The target is the CobQ/CobB/MinD/ParA nucleotide binding domain-containing protein of Desulfosporosinus sp. I2.

Target sequence: MGQVIWVWANDGGRNTTYTVSLLARTLAESFPVLIIDGNFDNPRLKQHYNCSRPGWERSWLNKTPGMPPKNVYAQGDLTVWPLLEALEVDQSQITDMWNVALYHHKSSQRLLIVDGGEYPPPEGSDINLCLGKPPEDLDAKTIAITESMEEDARTLLDLLLQQAACSEEEWS

Starting minibinder sequence: MKYSRFLELAEESALEFVKEMRELYRKYFPNVDDEDAEESFTYGVSYVAYFFVKRLRERVEEEEKKQ

Folding the sequences together gives this model.
């Protein structure tokens, strides 16, 4: 069962990429995990995973953001889709294109974690992790987190395991 | 049934549809040696499913305004 976690900073200056990498390492002990770099203005996953080839930019530019790039970082149960260069994205289509991609990724068995940078989550995310100042209107999907991530990763694991059990009952 | 519950069911059904179509693709094309073909097919289904639900939500919201 696929789940989508969106990580973003609601105020500037937070390092969402470090948080995403730490959480993904912890969660990959229990789930197959995909990280996608959605920090279009300042992509940083390449540095954390020493990526030197073109990332998933072409998939986004061709409006097929659910299509995997061929040669990205993959080790064990962790796969990373980096961006190697900043992208100028079409703001009128960004939410729809992300939600289509999220529908696509939910049909897989991987846990998807998006490094959102300063971009807020689209509606299609399942869990939203907010670094820094939380939004004024917190919804049930949004959890404010700190840079001290070990306890947050365990809390996320417990929530994901609980949600997986509920989803199977609801659909069976 | 409330409109909000109807929309939840529509979204849940659309996501299940995408998952089922991926499984059907694998069943009927088990000898295709091109992972990109399955992902392209499933992405296309996801495109249709998402915009169908988005359109449905818009129409439900218009009906709610009449009340």

All structures and changes in binding described here are computed predictions, unconfirmed by measurement.

The first mutant carries L15I and E35Q, and its predicted affinity is higher than the starting binder's. In binder helix 1, I15 lies against target Y103 and K106 just as leucine does, while position 35 in helix 2 has no lasting contact in either form. Elsewhere, binder E11 gains a hydrogen bond to target Y103 and binder E39 a salt bridge to target R110, though binder Y43 loses a hydrogen bond. These shifts may explain the gain, but neither substitution can be credited alone. Both are kept in the parent, the best design so far, from which each new mutant is made.

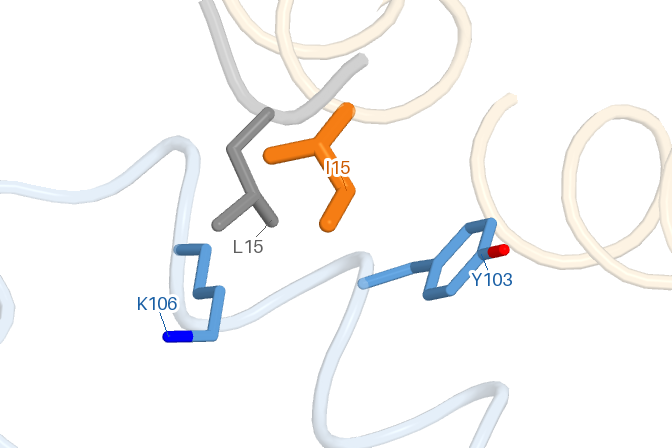
L15I beside target Y103 and K106, with the old side chain gray, the new one orange and target residues blue. Only one of the repeated predictions is pictured each time, with dashes for its possible hydrogen bonds; the description keeps to bonds found in a majority of the models.

Combining D36E and T42V in helix 2 is predicted to weaken binding greatly. In the parent, D36 rests on target K70 and T42 on target H104; the mutant cannot be placed reliably. Valine resembles threonine in shape but lacks its hydroxyl, which may matter beside a histidine. The parent is retained.

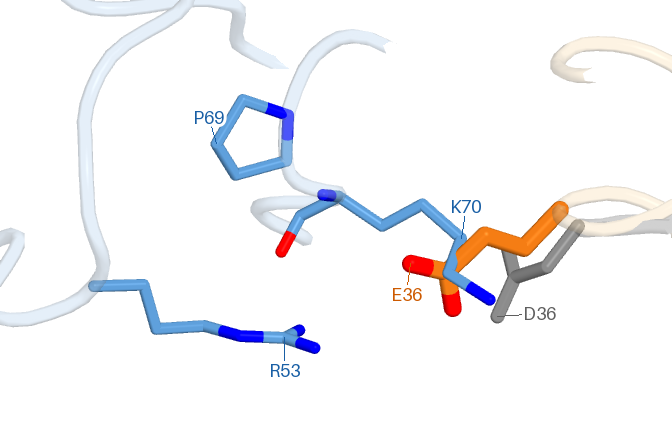
D36E overlaid on the parent's pose, near target R53, P69 and K70.

With R22T and S46Y, predicted binding is sharply reduced, and no dependable complex emerges. The parent's R22, in helix 1, hydrogen-bonds to target S107, while its S46, in helix 2, fits against target Y103 and H104. Threonine probably lacks the reach for the first site, and tyrosine may be too bulky for the second.

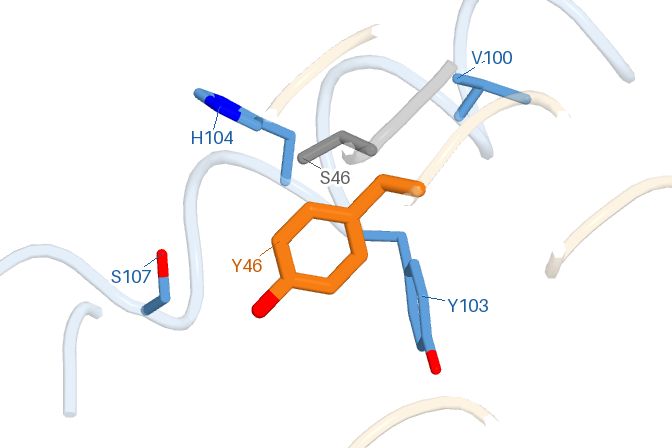
S46Y among target V100, Y103, H104 and S107.

The mutant I15E, R26K, Y50F, V60I has much lower predicted affinity and an uncertain placement. Binder R26 and V60 have no regular target partners, so the other positions are likelier causes. I15E puts a charge where a hydrophobic side chain meets target Y103, and Y50F, in helix 2, removes the hydroxyl that bonds to target D96.

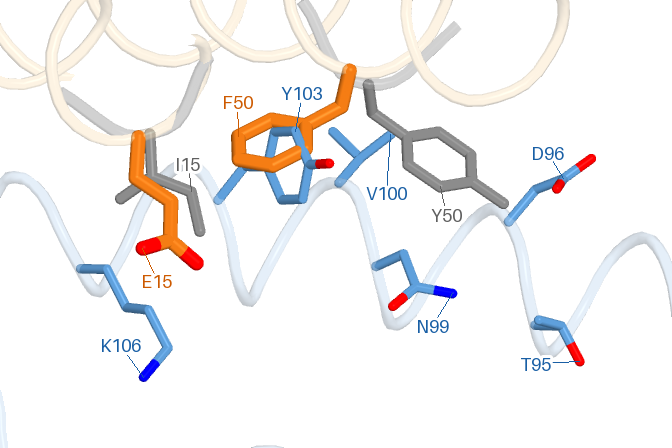
Y50F and I15E on the parent's pose, with target D96, N99, V100, Y103 and K106.

Together, D36E and S46A greatly reduce predicted binding. Binder E36 only grazes target M67, P68 and K70. Binder A46 still sits against target Y103 and H104 but lacks serine's hydrogen bond to the H104 backbone, and binder E11 parts from Y103. In this combination, little seems to make up for the lost contacts.

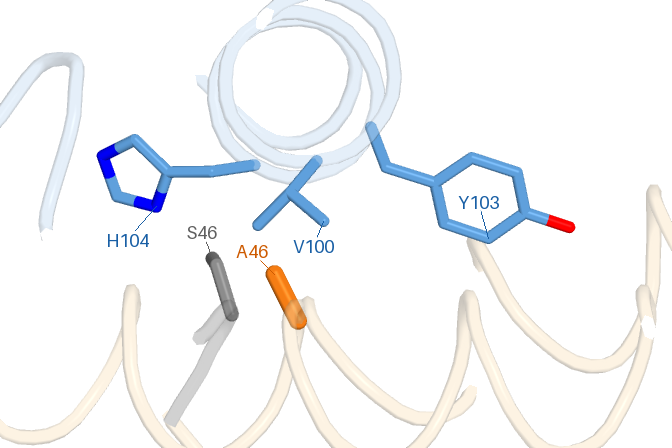
S46A next to target V100, Y103 and H104.

For E11K, R26K, E39R and Y50F, predicted affinity is far lower, with no trustworthy bound structure. In the parent, E11, E39 and Y50 hydrogen-bond to target Y103, H104 and D96, respectively. E39R also replaces the salt-bridge partner of target R110 with a like charge, so repulsion is a plausible contributor.

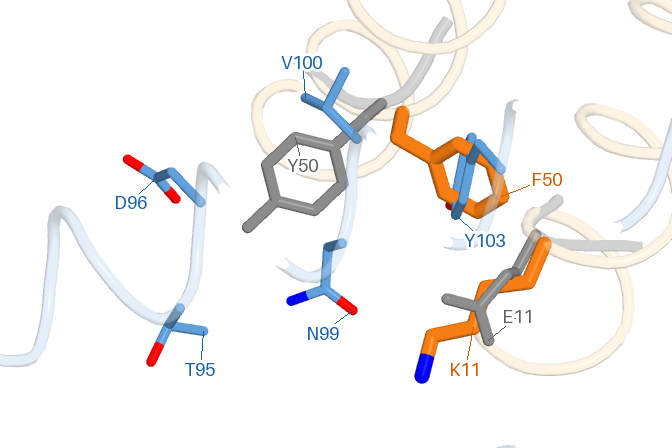
Y50F and E11K on the parent's pose, near target D96, N99, V100 and Y103.

S13A with I15L leaves predicted binding essentially unchanged. Position 13 in helix 1 does not engage the target, and the restored leucine covers target Y103 and K106 as isoleucine does. Either hydrophobic side chain appears to serve. The parent keeps S13 and I15.

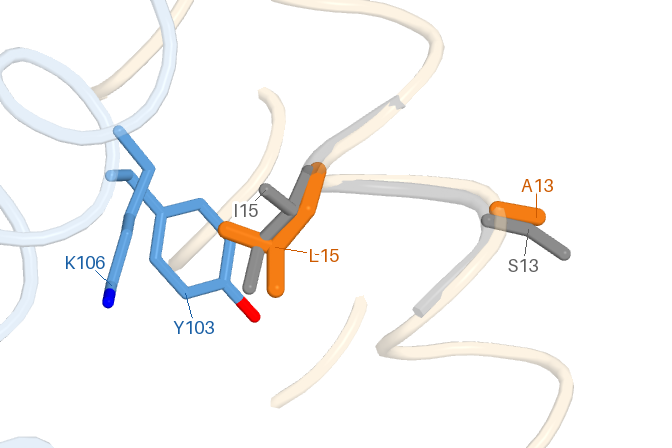
I15L and S13A, with target Y103 and K106.

Introducing E11P, F41D, S46P and V53A is predicted to weaken binding severely, and the binder's position becomes unclear. The parent's F41 has no consistent target contact, and its V53 only brushes target Y103. Proline lacks the backbone NH that a helix uses, so placing one in each helix may distort the binder, besides removing side chains that bond to target Y103 and H104.

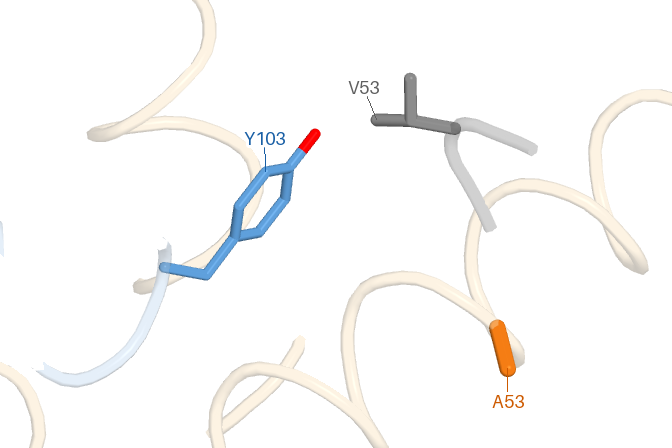
V53A superimposed on the parent's pose, beside target Y103.

Predicted affinity is lower for K19T with R22S, both in helix 1. The parent's K19 lies against target S107, and its R22 hydrogen-bonds to both the side chain and backbone of that serine. T19 hardly reaches S107, and S22 holds no contact, suggesting that this part of the target needs a long side chain from at least one of them.

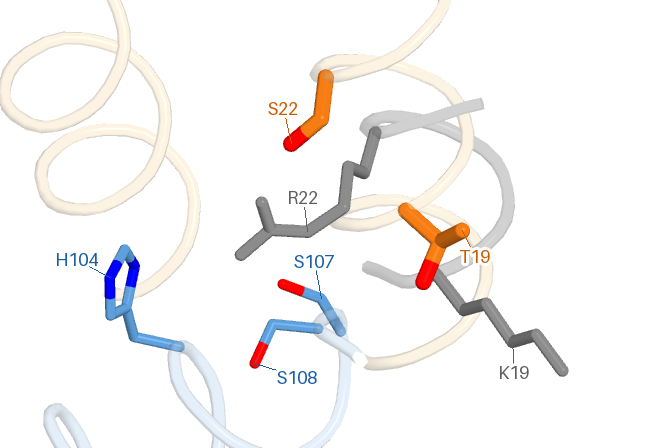
R22S and K19T opposite target H104, S107 and S108.

The substitutions E11D, R22K, D36K and Y50L strongly reduce predicted binding, leaving no reliable structure to inspect. All alter contact residues. D36K brings a positive charge toward target K70, Y50L removes a ring that spans target D96, N99, V100 and Y103, and the other two preserve charge but shorten reach. Their effects cannot be separated.

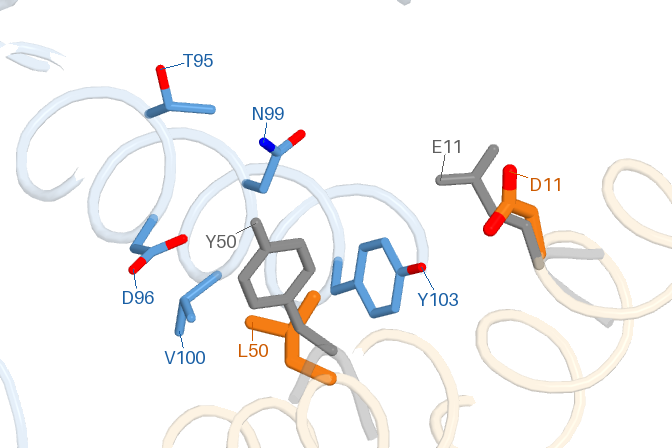
Y50L and E11D on the parent's pose, with target D96, N99, V100 and Y103.

Pairing I15A with F51I gives much lower predicted affinity. Binder A15 loses hold of target Y103 and K106, and I51, in helix 2, loses phenylalanine's contacts with target W60 and D96. Both replacements are nonpolar, so size and shape appear to matter as well as hydrophobicity.

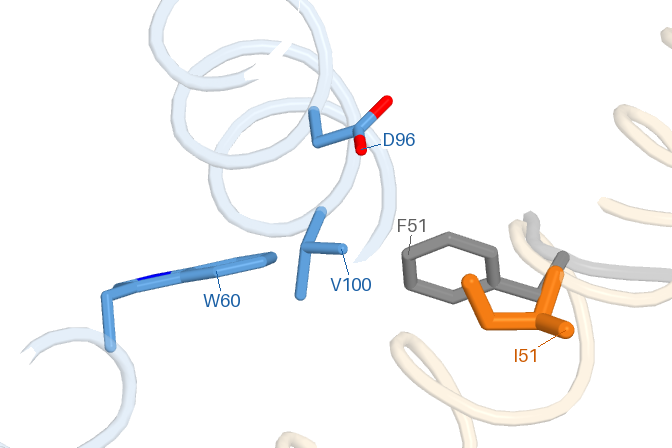
F51I near target W60, D96 and V100.

With I15K, R22L, S40V and K54Y, predicted binding is greatly reduced and the binding mode is unresolved. The parent's S40 only skims target M67, but its K54, in helix 2, forms a salt bridge with target D96 that tyrosine cannot make. Binder L22 likewise cannot supply arginine's hydrogen bonds, and binder K15 may repel target K106.

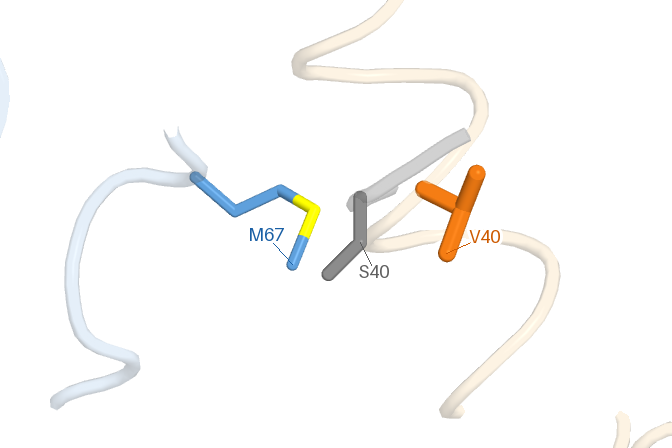
S40V overlaid on the parent's pose, beside target M67.

Y50A and K54M are together predicted to weaken binding drastically. No convincing complex results, but the parent suggests a cause: its Y50 and K54 both engage target D96, through a hydrogen bond and a salt bridge. Alanine and methionine offer that carboxylate neither, and the broad surface of the tyrosine ring also disappears.

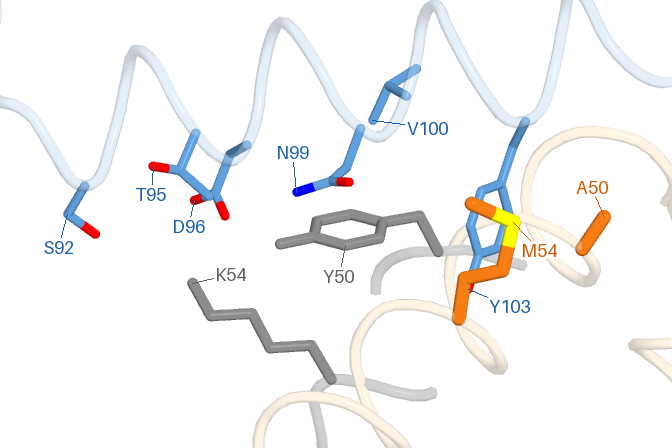
Y50A and K54M on the parent's pose, near target S92, D96, N99, V100 and Y103.

The mutant D36A, F51H has lower predicted affinity. Binder A36 no longer meets target K70, and H51 loses target W60 while keeping only a faint contact with target D96. Although histidine is aromatic, its smaller, more polar ring may suit the tryptophan less well than phenylalanine does. The parent still carries only L15I and E35Q.

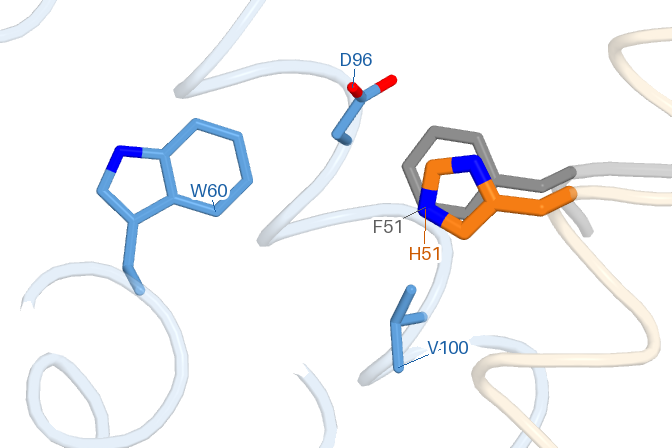
F51H with target W60, D96 and V100.

Combining K19A, D36E, E39D and S46A is predicted to strengthen binding, and this mutant becomes the parent. The longer binder E36 forms a salt bridge with target R53 while staying against K70. The shorter D39 keeps the bonds to target H104 and R110 and adds contact with target W81. Binder A19 scarcely meets target S107, and A46 gives up the bond to the target H104 backbone, but binder R22 now bonds to that backbone and binder Y50 gains a bond to target N99. Since D36E with S46A alone greatly reduces predicted binding, the pair's effect evidently depends on K19A, E39D or both.

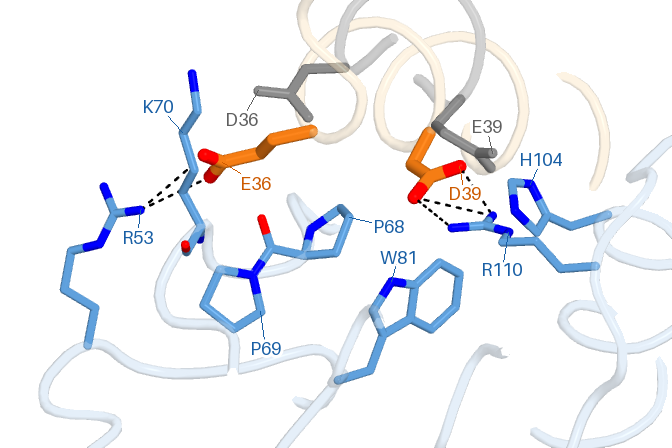
E39D and D36E among target R53, K70, W81, H104 and R110.

Against this parent, E36D with A46R has far lower predicted affinity and no well-defined placement. Shortening binder E36 probably costs the salt bridge to target R53. Arginine may also be too large for the space that A46 occupies against target Y103 and H104, consistent with the earlier mutant containing S46Y.

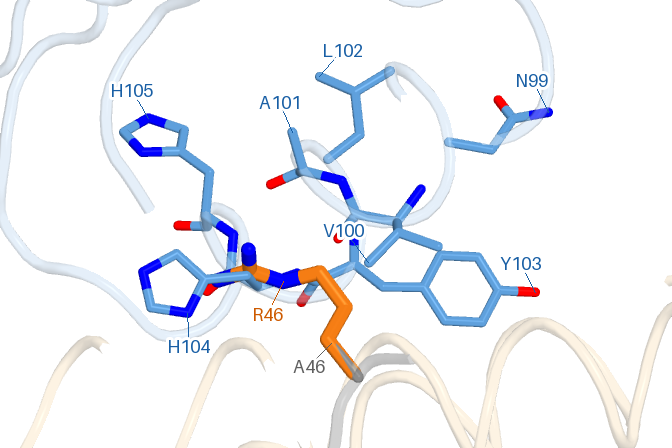
A46R on the parent's pose, beside target residues N99 through H105.

Predicted binding is greatly reduced by R22L with Y43E. Binder L22 makes only glancing contact with target S107 and S108, losing arginine's hydrogen bonds. In helix 2, the parent's Y43 nestles among target S59, W81, V100, A101 and H104 and hydrogen-bonds to W60; E43 keeps only W81 and H104. A carboxylate is probably a poor replacement for a ring in these largely nonpolar surroundings.

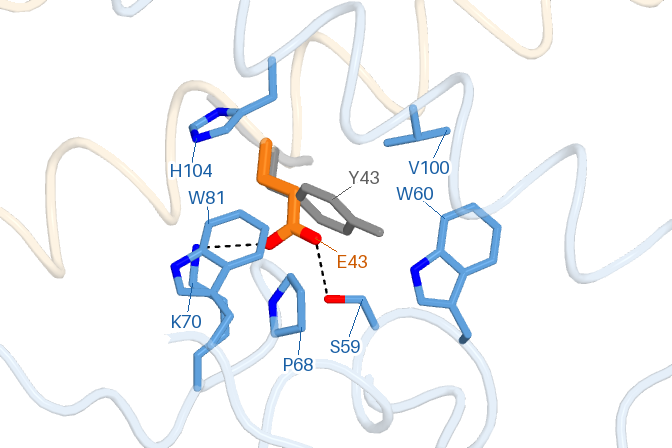
Y43E among target S59, W60, W81, V100 and H104.

I15E with E36D is predicted to weaken binding greatly, and the complex cannot be modelled with confidence. Binder E15 places a charge at the packing site on target Y103 and K106, while D36 may fall short of target R53. Each substitution appears in another mutant with much lower predicted affinity, but neither is tested alone.

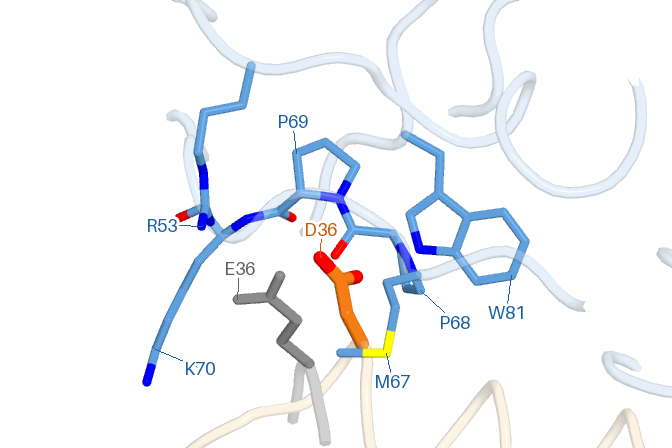
E36D overlaid on the parent's pose, near target R53, M67, K70 and W81.

The best design overall carries L15I, K19A, E35Q, D36E, E39D and S46A. Its interface is confidently modelled, and its predicted affinity is much higher than the starting binder's.

Final sequence: MKYSRFLELAEESAIEFVAEMRELYRKYFPNVDDQEAEDSFTYGVAYVAYFFVKRLRERVEEEEKKQ

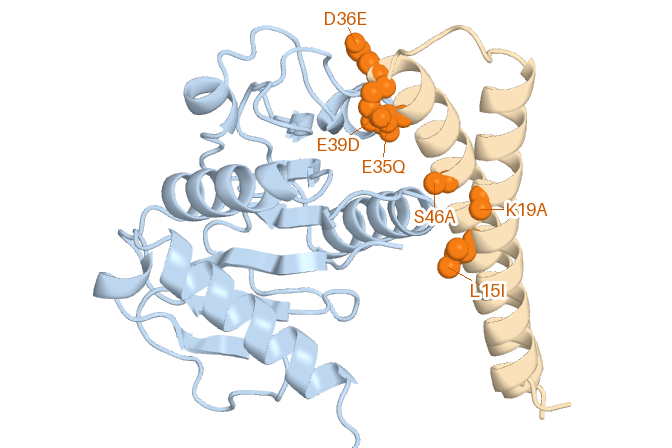
The final complex, with the target pale blue, the binder pale orange and side chains that differ from the start as orange spheres.

The predictions favor a binder that lays helix 2 along the target helix running through D96, V100, Y103 and H104. Binder aromatics Y43, Y47, Y50 and F51 supply much of the packing, with a small residue, alanine or serine, at 46. Complementary charges flank them: binder E36 pairs with target R53, D39 with target R110, and K54 with target D96. From helix 1, the favored residues are E11 for a hydrogen bond to target Y103, isoleucine or leucine at 15 against target Y103 and K106, and R22 to reach target S107.

The predictions disfavor bulk at binder position 46, charge at 15, smaller replacements for R22 or the interface aromatics, loss of the partners of target D96, reversed charges and prolines within the helices. Because every mutant combines substitutions, these preferences are inferences, and a pair disfavored in one setting can be part of a favored design in another.